# Reading a nanobody interface, side chain by side chain

A lone proline stands out in this site, its ring sitting at the start of a short helix. Nearby lie a strand rich in valine, another helix and a long loop. All belong to the target, a DUF302 domain-containing protein from Hyphomicrobiales.

Target sequence: MRFALFTRTLPANVRVYINPAHVVAVDTFANYTRIHTLAAAQDSIGPMHTIGVVEGIDQVISALQHAATG

Starting nanobody (VHH) sequence: QVQLVESGGGLVQAEGSLRLSCLVSGDTFSLFFLGWYRQAPGKQREFVARINAFGVTVYADSVRGRFTISKDNSKKTLYLQMGSLQPEDTAVYYCRLLSFGSYWGQGTQVTVSS

Computed backbone of the complex, before any changes:
């Protein structure tokens, strides 16, 4: 699988597919996990986008790592 | 505070090879986007290659198949193995770390002679 599936905190219960290639960082904030991404794949100079998800940080990192493995 | 130090540049003949290194100091190497960019005289800085925390790599079309980006988390070092070098690869090569901000190294000169 090329994408990992998570559940957003806001809007609540909205599913999101995350391309591991676009992920810059993952951290915790309050009681949820933030996934920081860049939109452009080849010359990513633009601003980062942050997506909050309900899954724990270890689960998020594992899912992204699994999706990235070929 | 994050610091990036490039090394490995120099003069090399066409069709030769060179390996660049970028030592990253700071607390969070393994969770970052890392990349190489280059700037030839009179041109804008351009993307060369990148690797993220999950090992996913992307290359500029001009270097695909000739250059390989890699990293060693235990040494906090980003690498660029450059093969089949041509004079148009002559540039200052910069290491970049992107996290919550964008950090650049000072650059290392690569000169490819005919």
């Amino acid at each position: 699988m090329r994408f990992a599936l998570f559940t957003r905190t806001l809007p609540a219960n909205v599913r999101v597919y995350i391309n591991p290639a676009h992920v810059v960082a993952v951290d915790t904030f309050a009681n949820y996990t933030r996934i920081h991404t860049l939109a452009a794949a080849q010359d990513s100079i633009g601003p980062m986008h942050t997506i909050g998800v309900v899954e724990g940080i270890d689960q998020v990192i594992s899912a992204l790592q699994h999706a990235a493995t070929g | 505070q994050v610091q990036l130090v490039e090394s490995g540049g120099g003069l090399v003949q066409a069709e030769g090879s060179l390996r660049l290194s970028c030592l990253v100091s700071g607390d969070t190497f393994s969770l970052f986007f890392l990349g190489w960019y280059r700037q030839a005289p009179g041109k804008q800085r351009e993307f060369v290659a990148r690797i993220n925390a999950f090992g996913v790599t992307v290359y500029a079309d001009s270097v695909r198949g000739r250059f390989t980006i890699s990293k060693d988390n235990s040494k906090k070092t980003l690498y660029l193995q450059m093969g089949s070098l041509q004079p148009e690869d002559t540039a200052v090569y910069y290491c970049r770390l992107l996290s919550f901000g964008s950090y650049w190294g000072q650059g290392t000169q690569v000169t490819v002679s005919s």

Nothing here was measured in a lab: the structures and binding effects were all predicted by computer. Residues are numbered sequentially along each chain, not by an antibody scheme. Every mutation was made in the nanobody, on the best design so far, beginning with a sequence that had no reliable predicted position on the target.

## Design 1: p.Arg50Lys + p.Phe54Gln

With p.Arg50Lys + p.Phe54Gln in CDR2, computed binding went down. The pair kept a positive charge at position 50 and traded an aromatic ring for a polar amide at 54. Neither version docked convincingly, so contacts could not explain the drop, and the starting sequence stayed.

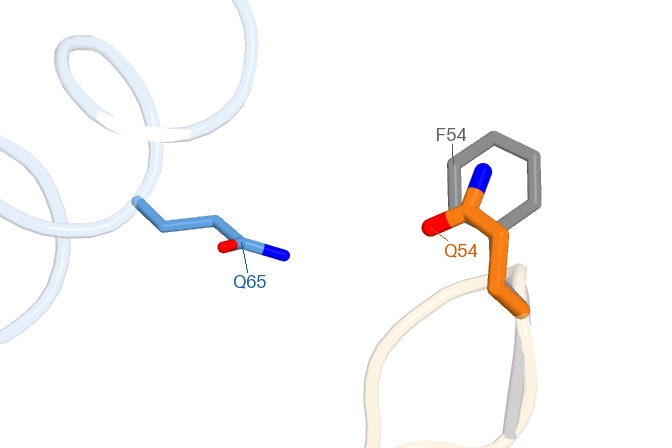
The p.Phe54Gln site near target Gln65, with the old binder laid onto the new pose; in all close-ups the old side chain is gray, the new one orange and target residues blue. These views use one predicted model apiece and draw its polar contacts as dashes; the text goes by what most predictions agree on, which may be fewer bonds.

## Design 2: p.Phe54Met

The single mutation p.Phe54Met underperformed in silico. Methionine kept the position hydrophobic but replaced a flat ring with a flexible chain. The pose remained too uncertain to show why that mattered, and Phe54 was retained.

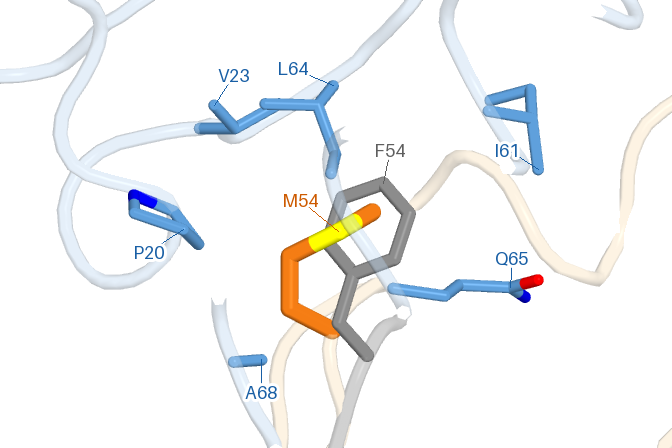
Close-up of p.Phe54Met with target Pro20, Val23, Ile61, Leu64, Gln65 and Ala68.

## Design 3: p.Val56Phe

Also in CDR2, p.Val56Phe was predicted to bind more tightly. A credible pose emerged, with the new ring resting against the target's Met1, Pro20, Ala21 and Ala68. Proline and alanine offer low, nonpolar surfaces that phenylalanine could probably cover better than the short valine. This became the best design so far.

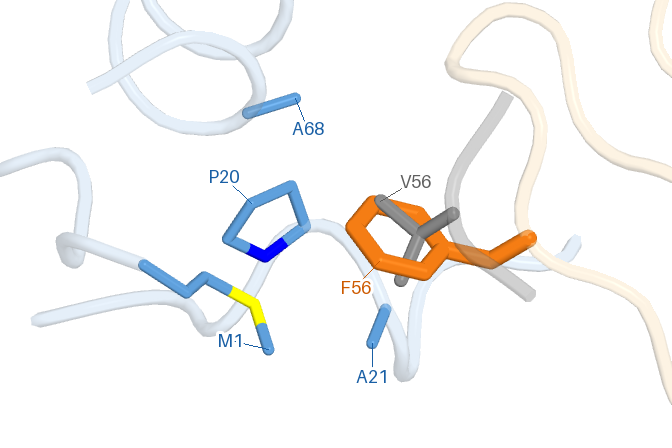
Close-up of p.Val56Phe with target Met1, Pro20, Ala21 and Ala68.

## Design 4: p.Leu98Gln

In CDR3, p.Leu98Gln left computed binding about level. Leucine had only grazed the target's Val24 and Ala25, whereas glutamine lay against its Met48 in a shifted pose.

The nanobody's Phe33 left target Val23, Ala25 and Val26 for Leu38, and its Asn52 gained a hydrogen bond to the backbone of target Ala21. Gains and losses apparently cancelled, and the mutation was not kept.

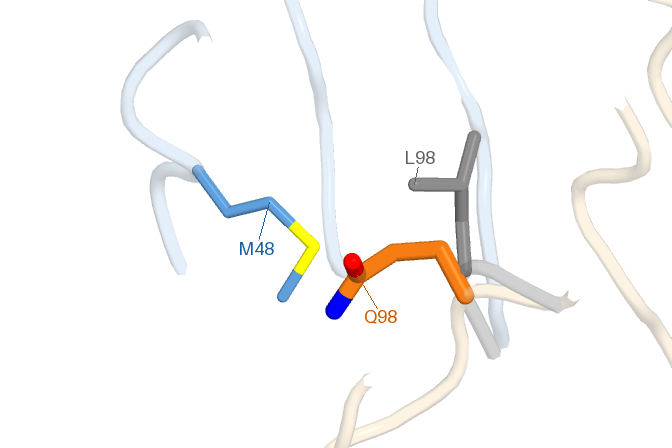
The p.Leu98Gln site with target Met48, the old binder laid onto the new pose.

## Design 5: p.Phe100Val

Predicted binding was essentially unchanged by p.Phe100Val. This CDR3 ring had brushed the target's Val26, Asp27 and Ile57, and valine made no lasting contact, suggesting that the ring contributed little.

The pose moved again, with nanobody Asn52 bonding to the target's Ala21 backbone and nanobody Phe33 losing target Val23, Ala25 and Val26. Design 3 remained the best so far.

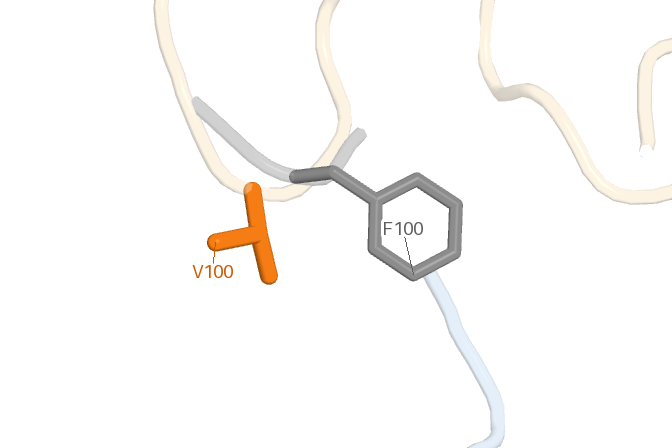
The p.Phe100Val site, the old binder laid onto the new pose, with no target residue near enough to draw.

## Design 6: p.Phe33Thr + p.Phe100Asn

Computed binding rose sharply with p.Phe33Thr + p.Phe100Asn. In CDR1, Phe33 had spread across target residues Val23 to Val26. Threonine concentrated on Val24, touching it and hydrogen-bonding to its backbone through both main chain and side chain. Asn100 only skimmed the target's Asp27 and Arg34.

Elsewhere, nanobody Phe32 met target Ala25 and Leu98 settled against target Val24. Arg50 exchanged its contact with Val24 for a bond to the target's Ala39 backbone, while Phe56 lost target Met1.

A smaller residue at 33 may have let the backbones approach and pair, as strands do in a sheet. Neither mutation was tested alone, however, and they were carried forward together.

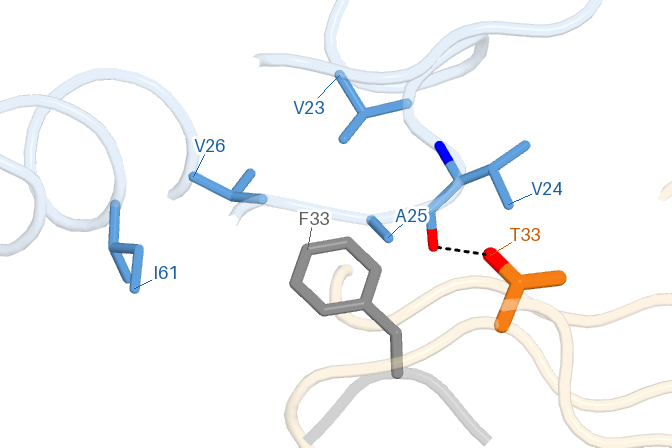
Close-up of p.Phe33Thr with target Val23, Val24, Ala25, Val26 and Ile61.

## Design 7: p.Phe54Leu + p.Phe56Leu

The pair p.Phe54Leu + p.Phe56Leu was predicted to destabilize the complex severely. Phe54 had spanned the target's Pro20, Val23, Leu64 and Gln65, but leucine reached only the last two. Leu56 kept the old ring's partners and added target Met1.

Nanobody Arg50 gained a bond to the target's Leu38 backbone, but Thr33 lost its main-chain pairing with target Val24, and Phe32 came away from target Ala25. Smaller side chains may have seated the whole nanobody less well, though the blame could not be divided. Both phenylalanines stayed.

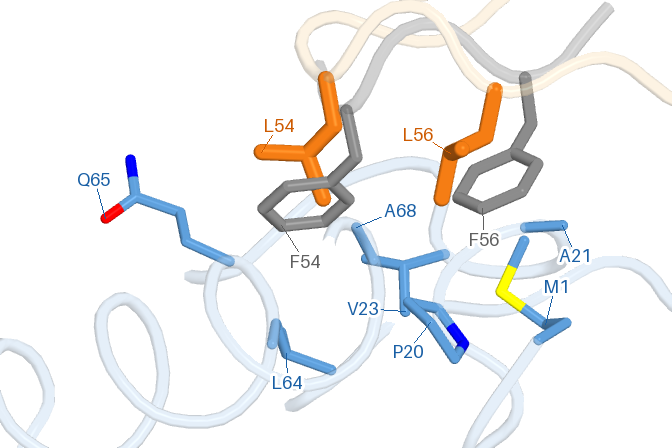
Close-up of p.Phe54Leu + p.Phe56Leu with target Met1, Pro20, Ala21, Val23, Leu64, Gln65 and Ala68.

## Design 8: p.Phe32Leu + p.Arg50Lys

The design carrying p.Phe32Leu + p.Arg50Lys was predicted to bind more weakly. Phe32 had rested on target Ala25, while leucine scarcely reached target Val24. Arg50 had leaned on target Leu38 and bonded to the Ala39 backbone, while lysine merely brushed Leu38 and Ala40. Nanobody Leu98 also lost target Val24.

Lysine kept the charge but lacked arginine's broad hydrogen-bonding head, which plausibly suited the target's loop. Either mutation could have caused the decline, and neither was kept.

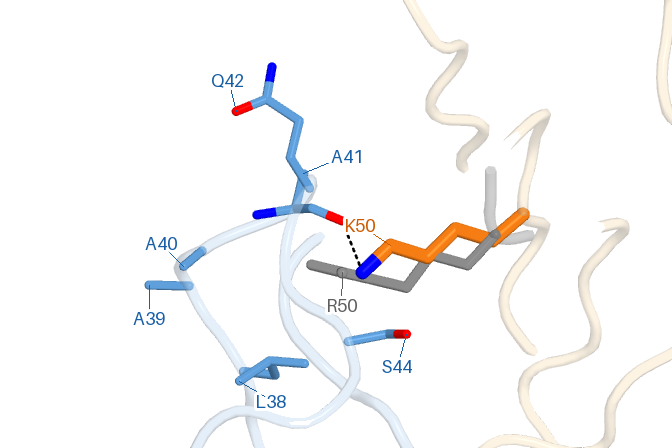
Close-up of p.Arg50Lys with target Leu38, Ala39, Ala40, Ala41, Gln42 and Ser44.

## Design 9: p.Leu31Asp + p.Leu98Tyr

Computed binding fell steeply with p.Leu31Asp + p.Leu98Tyr. Leu31 had touched the target's Ile61, and Leu98 its Val24 and Met48. Afterwards, no dependable pose remained. A charge beside isoleucine could have been costly, as could a bulky ring at 98, and the pair was discarded.

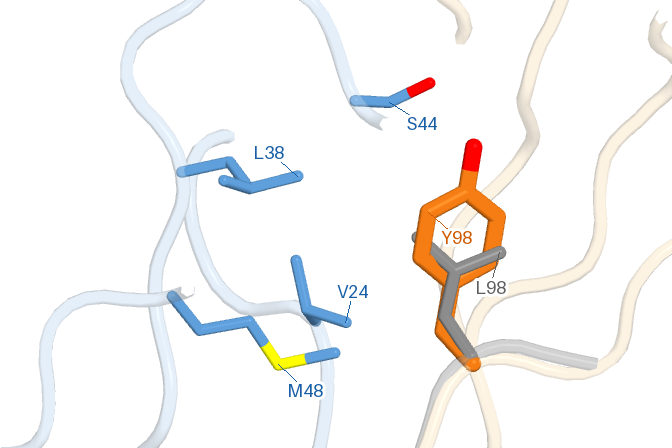
The p.Leu98Tyr site with target Val24, Leu38, Ser44 and Met48, the variant laid onto the earlier design's pose.

## Design 10: p.Phe54Tyr

On its own, p.Phe54Tyr underperformed by a wide margin in silico. Phenylalanine had nestled among the target's Pro20, Val23, Leu64 and Gln65, but with tyrosine the docking became unreliable. The only addition was a hydroxyl, so this largely nonpolar pocket may have lacked the room or a bonding partner for it. Phe54 stayed.

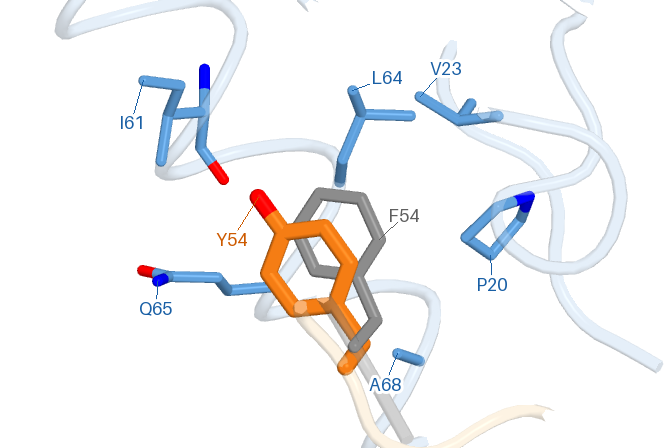
The p.Phe54Tyr site with target Pro20, Val23, Ile61, Leu64, Gln65 and Ala68, the variant laid onto the earlier design's pose.

## Design 11: p.Asn52Pro

The CDR2 mutation p.Asn52Pro was predicted to bind far more weakly. Asparagine had hydrogen-bonded to the target backbone at Pro20 and Val23, and with proline no trustworthy pose was found. Proline cannot donate hydrogen bonds and might also have distorted the loop. Asn52 was retained.

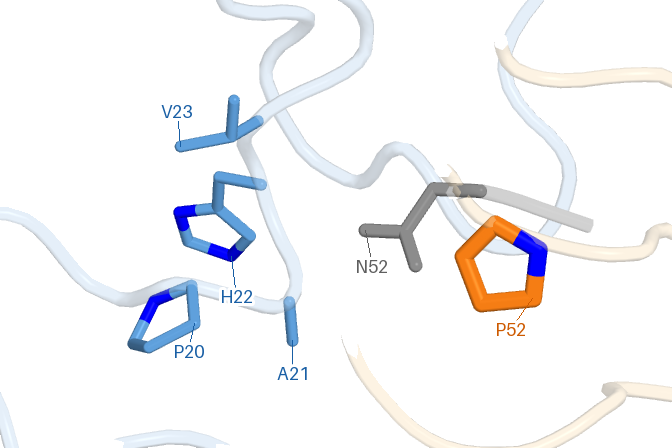
Close-up of p.Asn52Pro with target Pro20, Ala21, His22 and Val23.

## Design 12: p.Leu31His + p.Arg96Gly

Together, p.Leu31His + p.Arg96Gly lowered computed binding. Histidine still touched target Ile61, as leucine had. In CDR3, glycine gave up arginine's hydrogen bond to the target's Ser44 backbone and found no steady replacement. That was the visible loss, although a more polar residue at 31 could also have hurt. Design 6 remained the best so far.

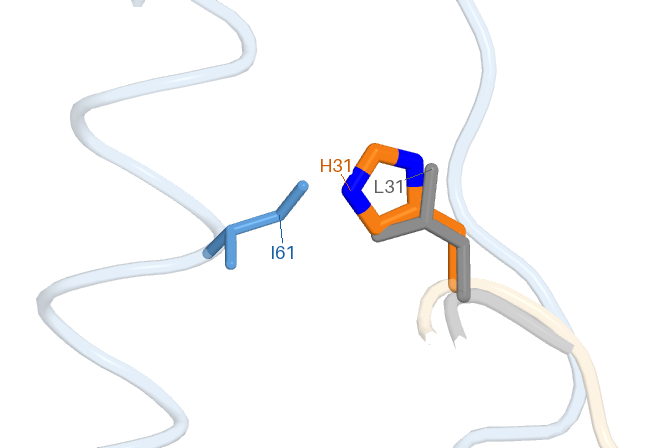
Close-up of p.Leu31His with target Ile61.

## Design 13: p.Leu98Gln

Tried again in this newer background, p.Leu98Gln was predicted to stabilize the complex. Glutamine kept leucine's contacts with target Val24 and Met48, and the differences appeared over in CDR1. There, Ser30 met target Asp27, and Leu31 touched target Val26 and paired with its backbone, while Phe32 lost target Ala25.

The benefit may have come indirectly, through fuller pairing along the target's strand. A mutation that had made no difference in design 4 was now carried forward, a reminder that context matters.

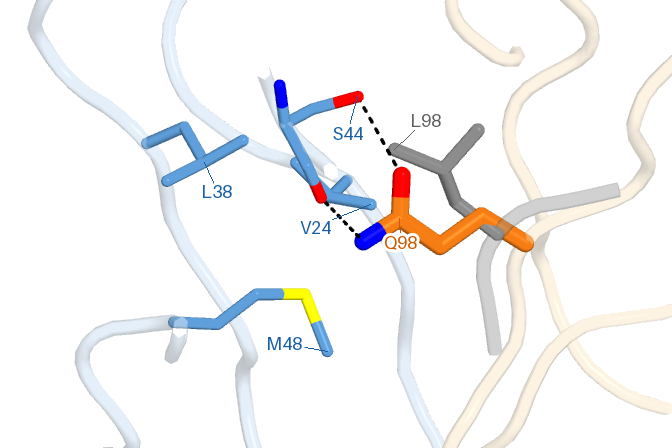
Close-up of p.Leu98Gln with target Val24, Leu38, Ser44 and Met48.

## Design 14: p.Phe54Val

Computed binding dropped heavily with p.Phe54Val. The ring had by now been contacting target Ala68 as well as Pro20, Val23, Leu64 and Gln65. With valine, which was probably too short to bridge them, the pose could no longer be trusted. The mutation was rejected.

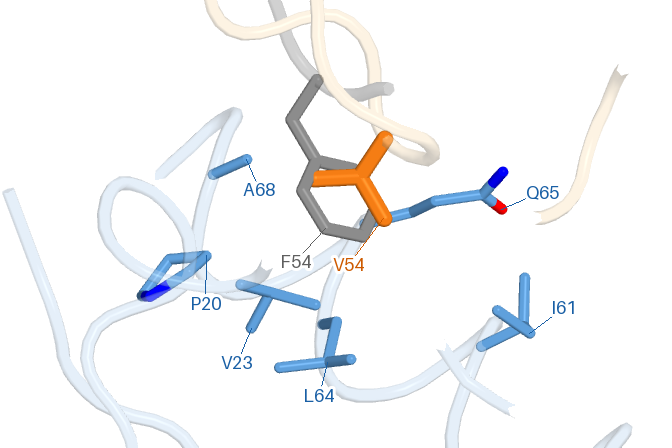
Close-up of p.Phe54Val with target Pro20, Val23, Ile61, Leu64, Gln65 and Ala68.

## Design 15: p.Thr33Ile

In CDR1, p.Thr33Ile was predicted to destabilize the complex greatly. Threonine had touched target Val24 and bonded to its backbone, whereas isoleucine yielded no convincing pose. It removed the hydroxyl and added bulk right beside the paired backbones, but the contacts could not show which mattered. Thr33 stayed.

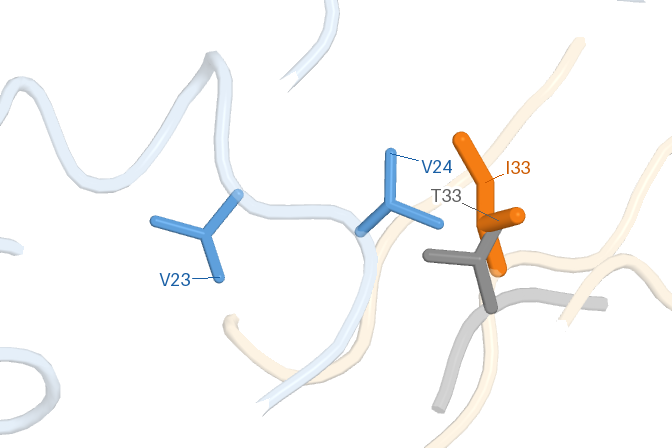
Close-up of p.Thr33Ile with target Val23 and Val24.

## Design 16: p.Ser30Leu + p.Leu31Val

The combination p.Ser30Leu + p.Leu31Val outperformed design 13 in silico. Serine had sat against target Asp27, while leucine reached Ile57 and Ile61 on the target's helix. Val31 preserved the backbone pairing with target Val26 and the contacts with Val26 and Ile61, and it added Ala25.

Leucine suited the greasy helix face, and valine's preference for strands may have supported the pairing. Their shares were not separated, and both entered the best design so far.

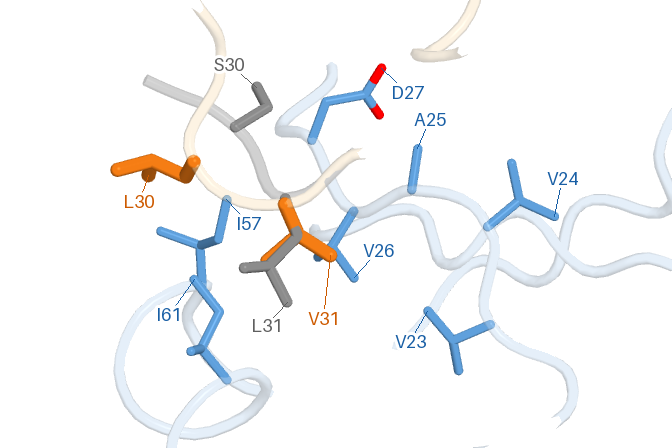
Close-up of p.Ser30Leu + p.Leu31Val with target Val23 to Asp27, Ile57 and Ile61.

## Design 17: p.Thr33Leu

With p.Thr33Leu, computed binding held roughly steady. Leucine still touched target Val24 and paired with its backbone, but lacked threonine's side-chain bond. Also lost were the hydrogen bonds from nanobody Val31 to target Val26 and from Arg50 to target Ala39, along with Val58's contact with target Ala40.

The contacts did not explain the even result. The hydroxyl seemed dispensable here, so isoleucine's trouble may have been its shape, with bulk closer to the backbone, although it was tested in a different background. Thr33 was kept.

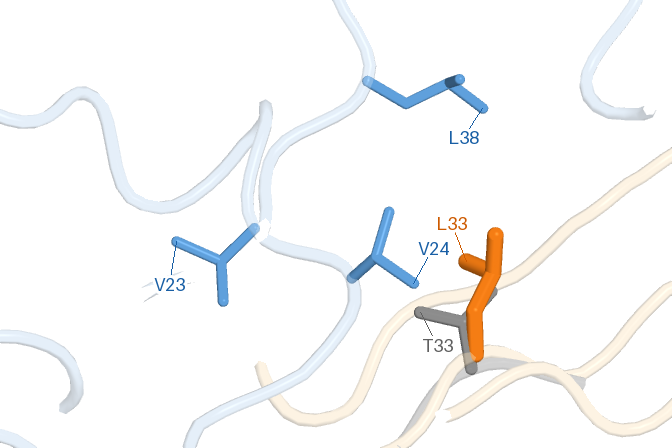
Close-up of p.Thr33Leu with target Val23, Val24 and Leu38.

## Design 18: p.Asn52Thr

A large fall in computed binding followed p.Asn52Thr. Asparagine had bonded to the target backbone at Pro20, Ala21 and Val23, while threonine only grazed Val23. Nanobody Phe54 also lost target Ala68, and Val58 lost target Ala40. Though polar, threonine probably lacked the reach and geometry of the amide, and it was not adopted.

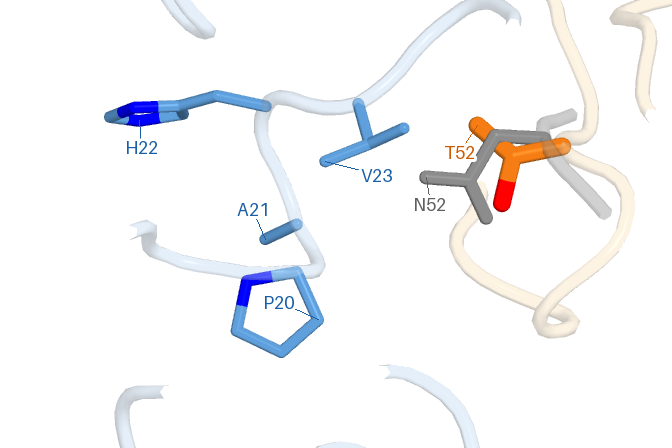
Close-up of p.Asn52Thr with target Pro20, Ala21, His22 and Val23.

## What this target wants

Design 16 was the best overall, with a confidently modelled interface and far better predicted binding than the start. It carried p.Ser30Leu + p.Leu31Val + p.Phe33Thr + p.Val56Phe + p.Leu98Gln + p.Phe100Asn.

Final sequence: QVQLVESGGGLVQAEGSLRLSCLVSGDTFLVFTLGWYRQAPGKQREFVARINAFGFTVYADSVRGRFTISKDNSKKTLYLQMGSLQPEDTAVYYCRLQSNGSYWGQGTQVTVSS

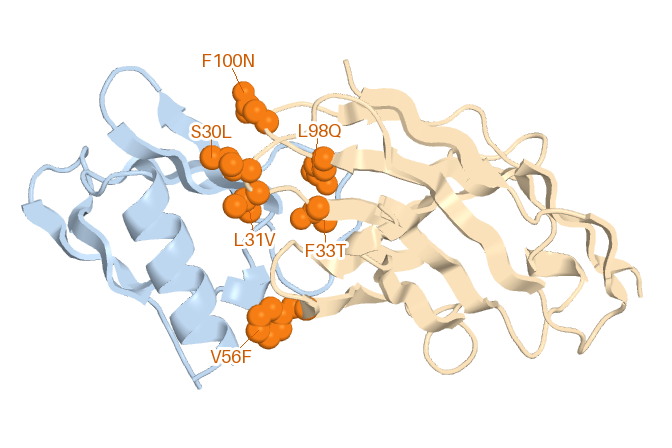
The whole final complex, with the target pale blue, the binder pale orange and side chains that differ from the start as orange spheres.

In CDR2, the predictions favored phenylalanine at 54, against target Val23, Leu64, Gln65 and Ala68, and at 56, over target Pro20, Ala21 and Ala68. They also favored asparagine at 52, whose amide bonded to the target backbone near the proline.

In CDR1, they favored backbone pairing with target Val24 and Val26, using threonine at 33, or leucine about equally. Nonpolar Leu30 and Val31, supported as a pair, covered the target's Ile57 and Ile61.

Along the target's long loop, the favored design used long polar side chains: Arg50 bonded to the backbone at Ala39 and Gln42, and Arg96 and Gln98 at Ser44. The arginines were only ever replaced alongside other mutations, so their individual value was less certain. Framework residues Tyr37, Phe47 and CDR2's Val58 also met this loop but were never varied, and position 100 did not appear to need a ring.

The predictions argued against methionine, valine or tyrosine at 54, proline or threonine at 52, and isoleucine at 33. More tentatively, from paired mutations, they disfavored a charge at 31, tyrosine at 98 and shrinking the ring at 32.